Nanobody substitutions against a DUF2795 domain-containing protein

The nanobody covered a patch of helices and an adjoining loop on a DUF2795 domain-containing protein from a Chloroflexota bacterium. This surface mixed charged side chains with hydrophobic ones and a pair of glycines. All structures and outcomes here were computed, and none was tested by experiment.

Target sequence: MLPRAEPKDWEEILELLEFPASLSEIMKRARDIGGIDHEVHEIIGRLPRDRYDSLEDFLKDIRKTYLADGIAPDKFPV

Starting nanobody: DVQLQESGGGLVQAGGSLRLSCAASGSVSLIKVMGWWRQAPGKEREFVARINDRGKTVLADSVKGRFTISIDSAENTLALQMNRLKPEDTAVYYCFAIADTTYWGQGTQVTVSS

Predicted structure:
């Protein structure tokens, strides 16, 4: 199984995030920028924590979410 | 704070062209992204196009090949060149800028008649 989103689709939001940030702040930034891939929005909306202290923590939960969706680690777009 | 002012809207026949402008003033050095959203009557706002501070552009699928976004960094002026306009492009077009937070212009009306 392959993700629909590519690394470039994730980079469009990741480069504009500042941490620490709440999940609601991250979701608001993703909505405001516009043109963000549907899969990116969907993954962010399913993340388990309401606050992330660093980019690394955020990426770890994204990867866990992809893994739970059946994506092999060598195919993660982040 | 950032202030945004749109201009260039108007009435045009289908197949025609318009060029929208958005002048940014205030703390413009903090702007990371500028772009356009539009809203047709009775519909949710729709993303149109954006450009970042490195010149990378993104356009909505509905306008790819017809619209071009650009920025004059010396003037801090965003432009949207709209070609081959369709009645479905009729909307209020809002300029936006992302810096510390998101800033919005007041909007400019674009009306495309058949």
């Amino acid at each position: 199984m392959l993700p629909r989103a590519e690394p470039k689709d994730w980079e469009e939001i990741l480069e504009l995030l500042e941490f620490p940030a709440s999940l609601s702040e991250i979701m608001k930034r993703a909505r405001d920028i516009g043109g963000i891939d549907h899969e990116v929005h969907e993954i962010i909306g399913r993340l388990p924590r309401d606050r992330y202290d660093s980019l690394e923590d955020f990426l770890k939960d994204i990867r866990k979410t992809y893994l739970a969706d059946g994506i092999a680690p060598d195919k993660f777009p982040v | 704070d950032v202030q945004l002012q749109e201009s260039g809207g108007g009435l045009v026949q289908a197949g025609g062209s318009l060029r929208l402008s958005c002048a940014a003033s205030g703390s413009v050095s903090l702007i990371k992204v500028m772009g356009w959203w539009r809203q047709a009557p009775g519909k949710e706002r729709e993303f149109v196009a954006r450009i970042n501070d490195r010149g990378k552009t993104v356009l909505a699928d509905s306008v790819k090949g017809r619209f071009t976004i650009s920025i004059d960094s010396a003037e801090n002026t965003l432009a949207l060149q709209m070609n081959r306009l369709k009645p479905e492009d009729t909307a209020v077009y809002y300029c936006f800028a992302i810096a510390d937070t998101t800033y919005w212009g007041q909007g400019t009306q674009v009306t495309v008649s058949s």

Numbering runs sequentially along each chain and follows no antibody scheme. At the start, the nanobody's CDR2 paired with target E12 and E15, CDR1 lay against target L16 and E18, and CDR3 covered target R29, D32 and I33. Framework residues rested on target G34 and G35. Each mutant was made from the best design so far, called the template.

Mutant 1. T101N, in CDR3, was predicted to be tolerated. Threonine had only grazed target R29, and asparagine only grazed target K28, so neither small polar side chain seemed to contribute much. The template was unchanged.

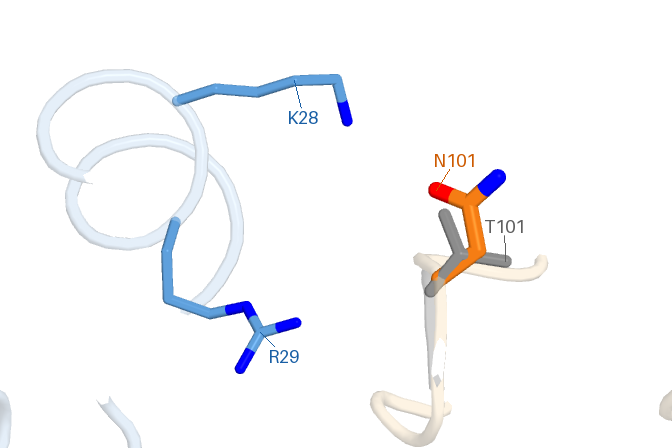
T101N near target K28 and R29, with the old side chain gray, the new one orange and target residues blue. Dashes in these pictures mark polar contacts in a single prediction; only those that persist from model to model count as bonds in the text.

Mutant 2. T102R, in CDR3, made the modelled interaction much stronger. Threonine had packed against target D32 and hydrogen-bonded to it. Arginine kept the packing, formed a salt bridge with D32 and hydrogen-bonded to its backbone. This fuller grip apparently outweighed the loss of binder K32's salt bridge to target E18, binder W37's bond to the D32 backbone and binder I98's packing on target R29. The mutant became the template.

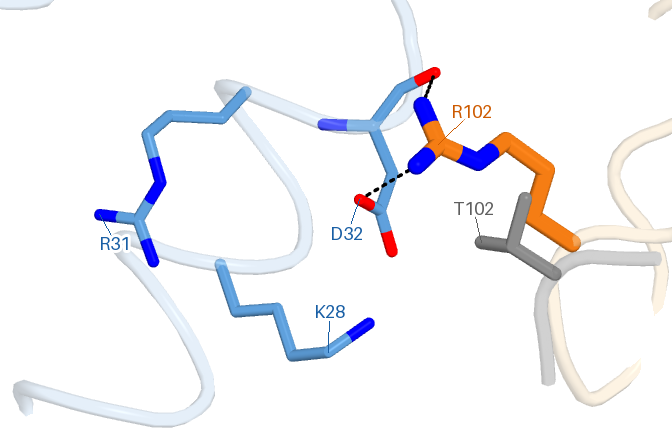
T102R with target K28, R31 and D32.

Mutant 3. With D100Y, in CDR3, computed binding went down. Aspartate had scarcely reached target R29, whereas tyrosine packed against target E18 and bonded to R29 through its backbone. However, binder A99 lost its own backbone bond to R29, and binder I98 left target D32. The bulky ring may have unsettled its neighbours, and it was not kept.

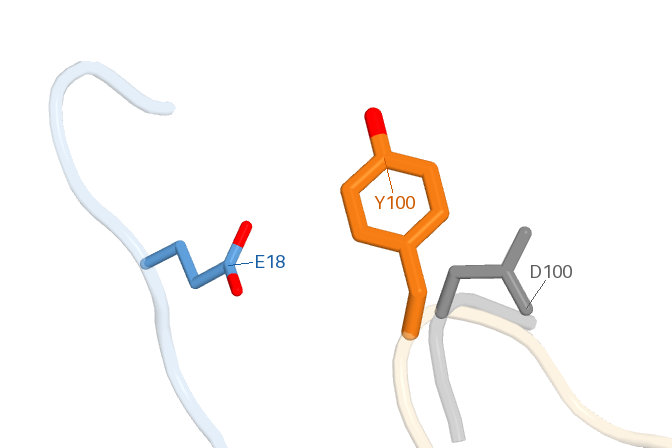
D100Y with target E18.

Mutant 4. R54H, in CDR2, left computed binding about level. Arginine had formed a salt bridge with target E15, while the shorter histidine found no lasting contact. That bridge therefore seemed dispensable, although the template retained arginine.

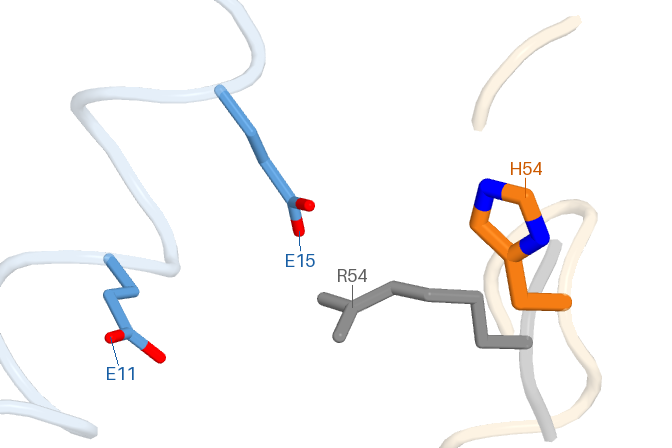
R54H with target E11 and E15.

Mutant 5. K32E, in CDR1, was inferior by the score. Both lysine and glutamate packed against target L16, and glutamate added a salt bridge to target R29. The contacts do not explain the decline, though a negative charge may be unwelcome near the target's glutamates. Lysine stayed.

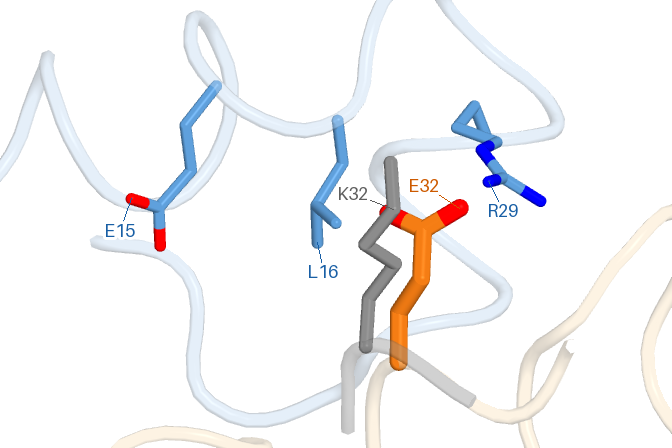
K32E with target E15, L16 and R29.

Mutant 6. A99D, in CDR3, was predicted to be damaging. The backbone hydrogen bond to target R29 survived, but aspartate added no contact of its own. Binder K32 regained its bridge to target E18, yet also came near the like-charged R29, while binder D100 approached E18 and binder I98 lost its packing on target D32. These shifts probably cost more than they returned, and alanine was retained.

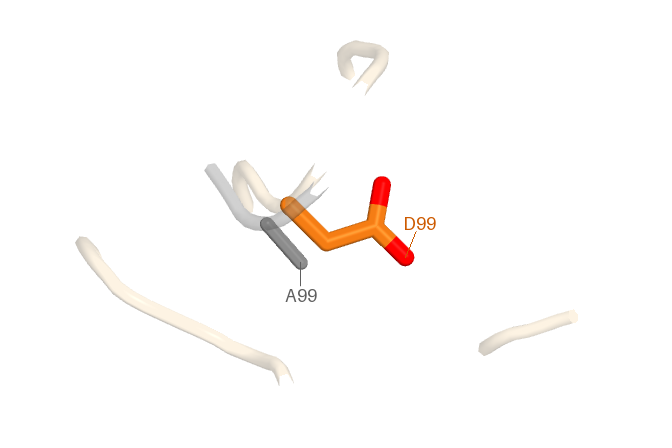
A99D, with no target residue close enough to be drawn.

Mutant 7. R50Y, in CDR2, sent computed binding sharply down. Arginine had bridged to target E12, packed against target I33 and hydrogen-bonded to the backbone of target G34 and G35. With tyrosine, the nanobody could not be placed reliably on the target. A neutral ring presumably could not replace a long, charged side chain that tied helix and loop together. The mutant was discarded.

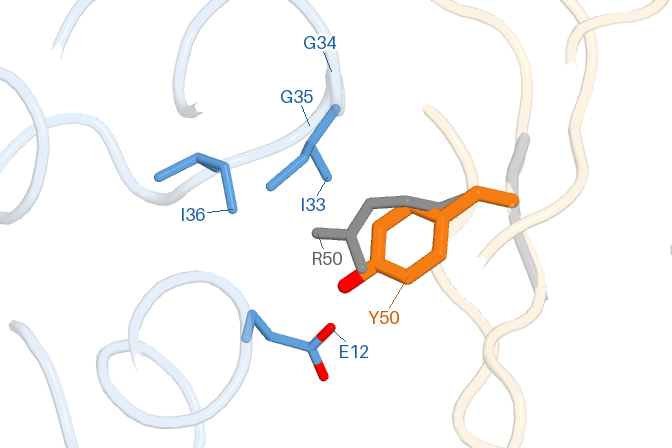
R50Y laid onto the earlier design's pose, with target E12, I33, G34, G35 and I36.

Mutant 8. I98D, in CDR3, made the modelled interaction much weaker. Isoleucine had packed against target D32 and I33, and aspartate traded this for a salt bridge to target R29. Binder K32 also came off target L16, binder F96 came off I33, and binder A99 lost its bond to R29. The charge pair appeared to be a poor substitute for hydrophobic packing, and isoleucine remained.

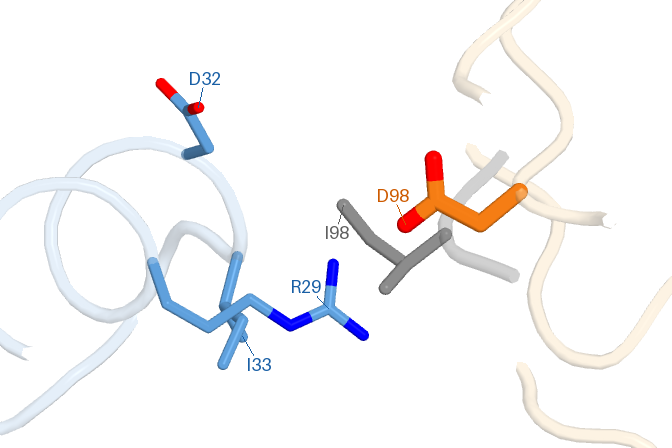
I98D with target R29, D32 and I33.

Mutant 9. V58K, in CDR2, was predicted to be advantageous. Valine had only brushed target E12 and G35. The longer, positive lysine formed a salt bridge with E12, while binder K56 lost its bridge to the same residue. Position 58 may simply be the better place from which to reach that glutamate. This mutant became the template.

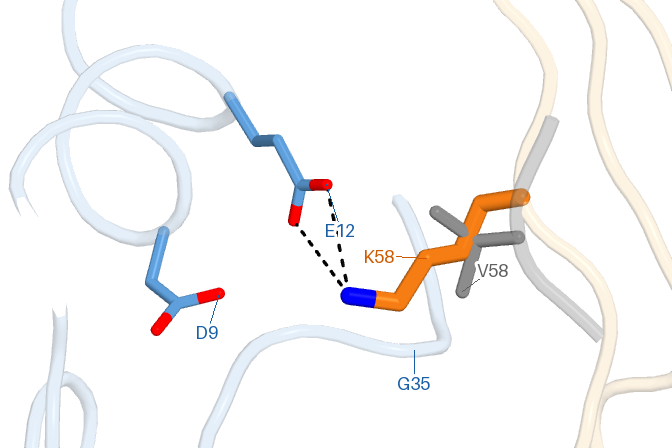
V58K with target D9, E12 and G35.

Mutant 10. T101N, made in the new template, was neutral by the score. Threonine had lightly touched target R29, and asparagine skimmed target K28, R29 and D32. Binder I98 gained packing on R29 and binder D100 a backbone bond to it, but without evident benefit, so threonine stayed.

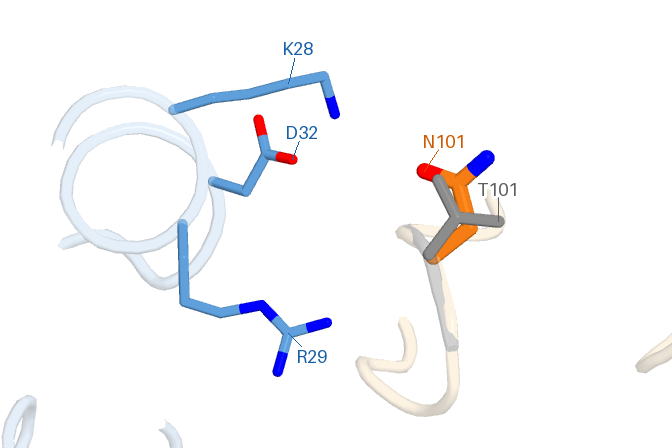
T101N with target K28, R29 and D32.

Mutant 11. D100Y weakened the modelled interaction in this template too. Where aspartate had made only glancing contact with target R29, tyrosine bonded to it through the backbone, and binder A99 again lost its bond. The recurrence suggested that the loop was better arranged with aspartate, which was retained.

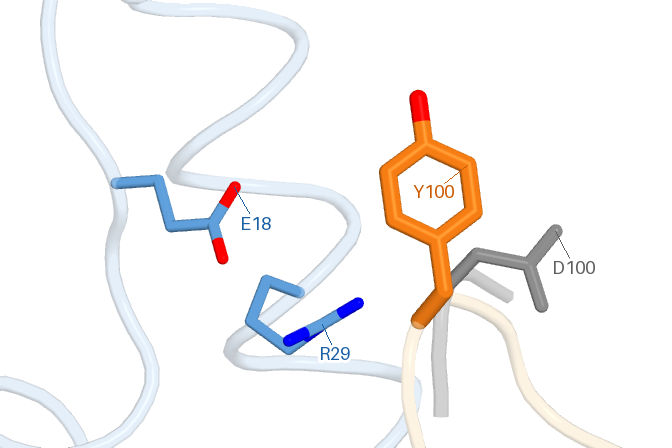
D100Y with target E18 and R29.

Mutant 12. F96R, in CDR3, was far inferior by the score. Phenylalanine had packed against target I33, whereas arginine lay against target D32 and formed a salt bridge there. Binder R102 lost its bond to the D32 backbone and came close to the positive target K28, and binder A99 lost its bond to target R29. The new arginine probably competed with R102 while leaving I33 less well covered. It was not carried forward.

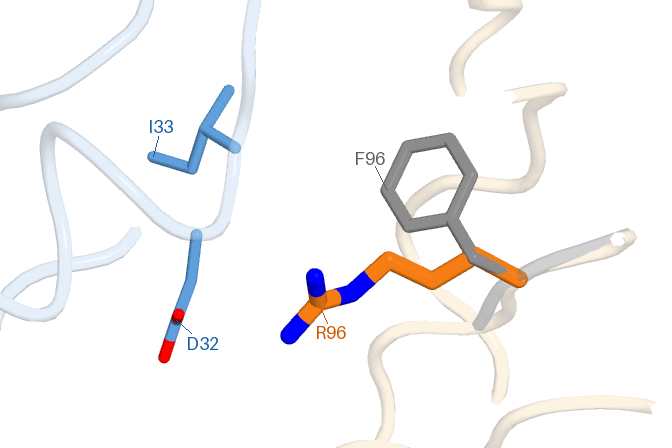
F96R with target D32 and I33.

Mutant 13. R102K, in CDR3, lowered computed binding. Lysine preserved the packing and salt bridge with target D32 but lacked the hydrogen bond to its backbone. Charge alone thus seemed insufficient, perhaps because arginine's broad guanidinium group can engage side chain and backbone together. The template kept arginine.

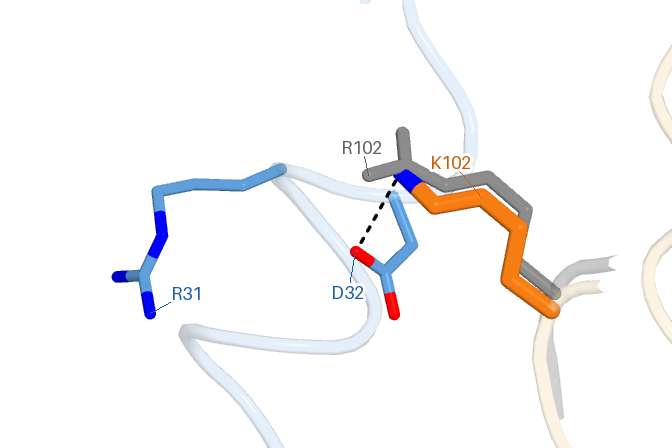
R102K with target R31 and D32.

Mutant 14. R54D, in CDR2, was predicted to be tolerated. The salt bridge to target E15 gave way to a like-charge approach, while binder K32 recovered its bridge to target E18. Together with the histidine result, this suggested that position 54 mattered little. The template stayed as it was.

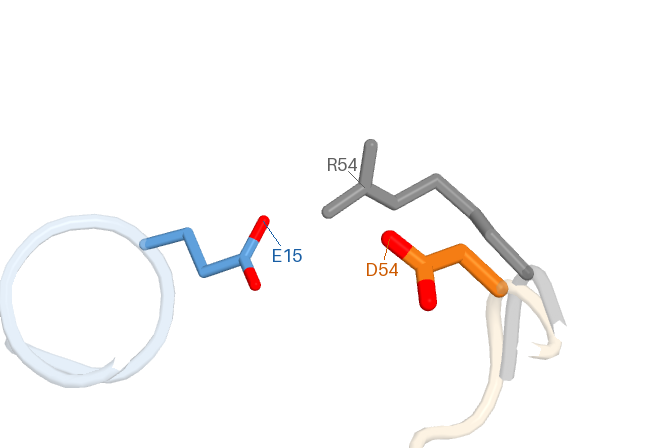
R54D with target E15.

Mutant 15. With F96Y, in CDR3, computed binding went up. Tyrosine packed against target I33 as phenylalanine had, and added a hydrogen bond to that residue's backbone. Unlike arginine, it kept the aromatic ring, and its hydroxyl probably supplied the new bond. The mutant became the template.

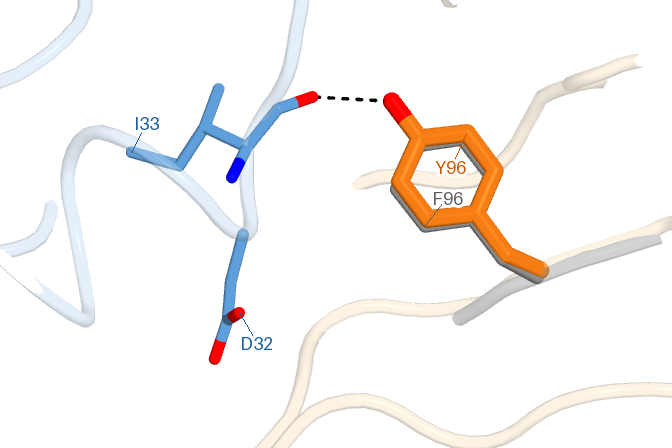
F96Y with target D32 and I33.

Mutant 16. R102T, a return to the starting residue in CDR3, was predicted to be damaging. Threonine still packed against target D32 and hydrogen-bonded to it, but the salt bridge and backbone bond were gone, as was binder N52's bond to target E15. Binder R45 took up a bridge to D32, and binder K58 gained packing on target E12 and a bond to the target G35 backbone. These gains apparently fell short, and arginine was kept.

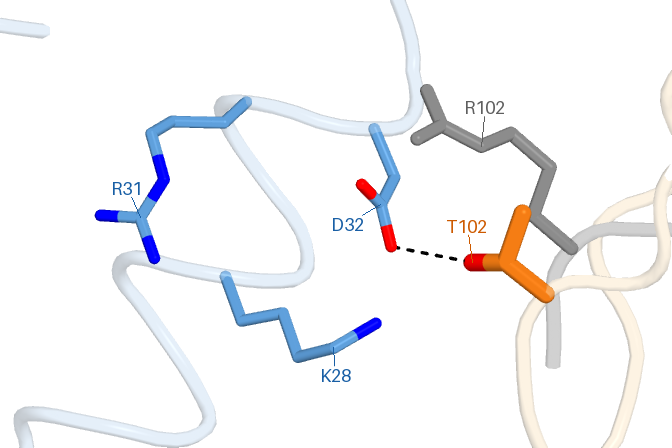
R102T with target K28, R31 and D32.

The best design overall was mutant 15, carrying T102R, V58K and F96Y. It was far superior to the starting nanobody by the score, and its interface was predicted with confidence.

Final nanobody: DVQLQESGGGLVQAGGSLRLSCAASGSVSLIKVMGWWRQAPGKEREFVARINDRGKTKLADSVKGRFTISIDSAENTLALQMNRLKPEDTAVYYCYAIADTRYWGQGTQVTVSS

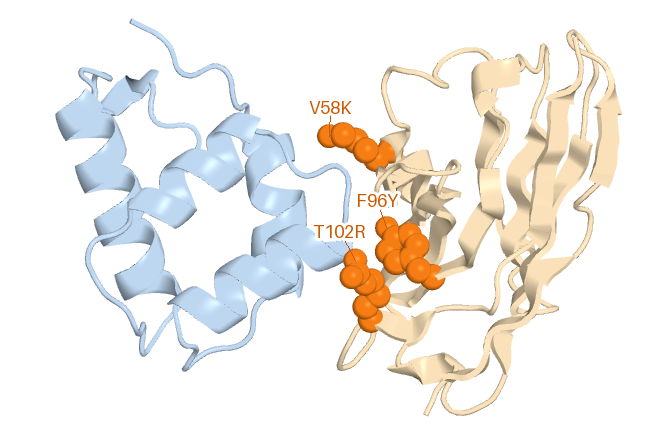
The final complex, with the target pale blue, the nanobody pale orange and the side chains that differ from the start as orange spheres.

Against this target, the predictions favored side chains that combined a suitable charge or shape with a hydrogen bond to the target's backbone. Binder R102 did this at target D32, binder Y96 at target I33, and binder R50 between target E12 and the glycine loop. Hydrophobic binder I98 covered D32 and I33, and positive binder K58 gave E12 another partner. Binder K32 and V33 rested on target L16, and binder W37 and F47 on the glycine loop, though of these only K32 was varied. Binder positions 54 and 101 accepted the changes tried.

The predictions argued against acidic residues at binder positions 32, 98 and 99, tyrosine at 50 or 100, arginine at 96, and lysine or threonine at 102. Above all, they disfavored giving up packing on target I33 in exchange for a salt bridge.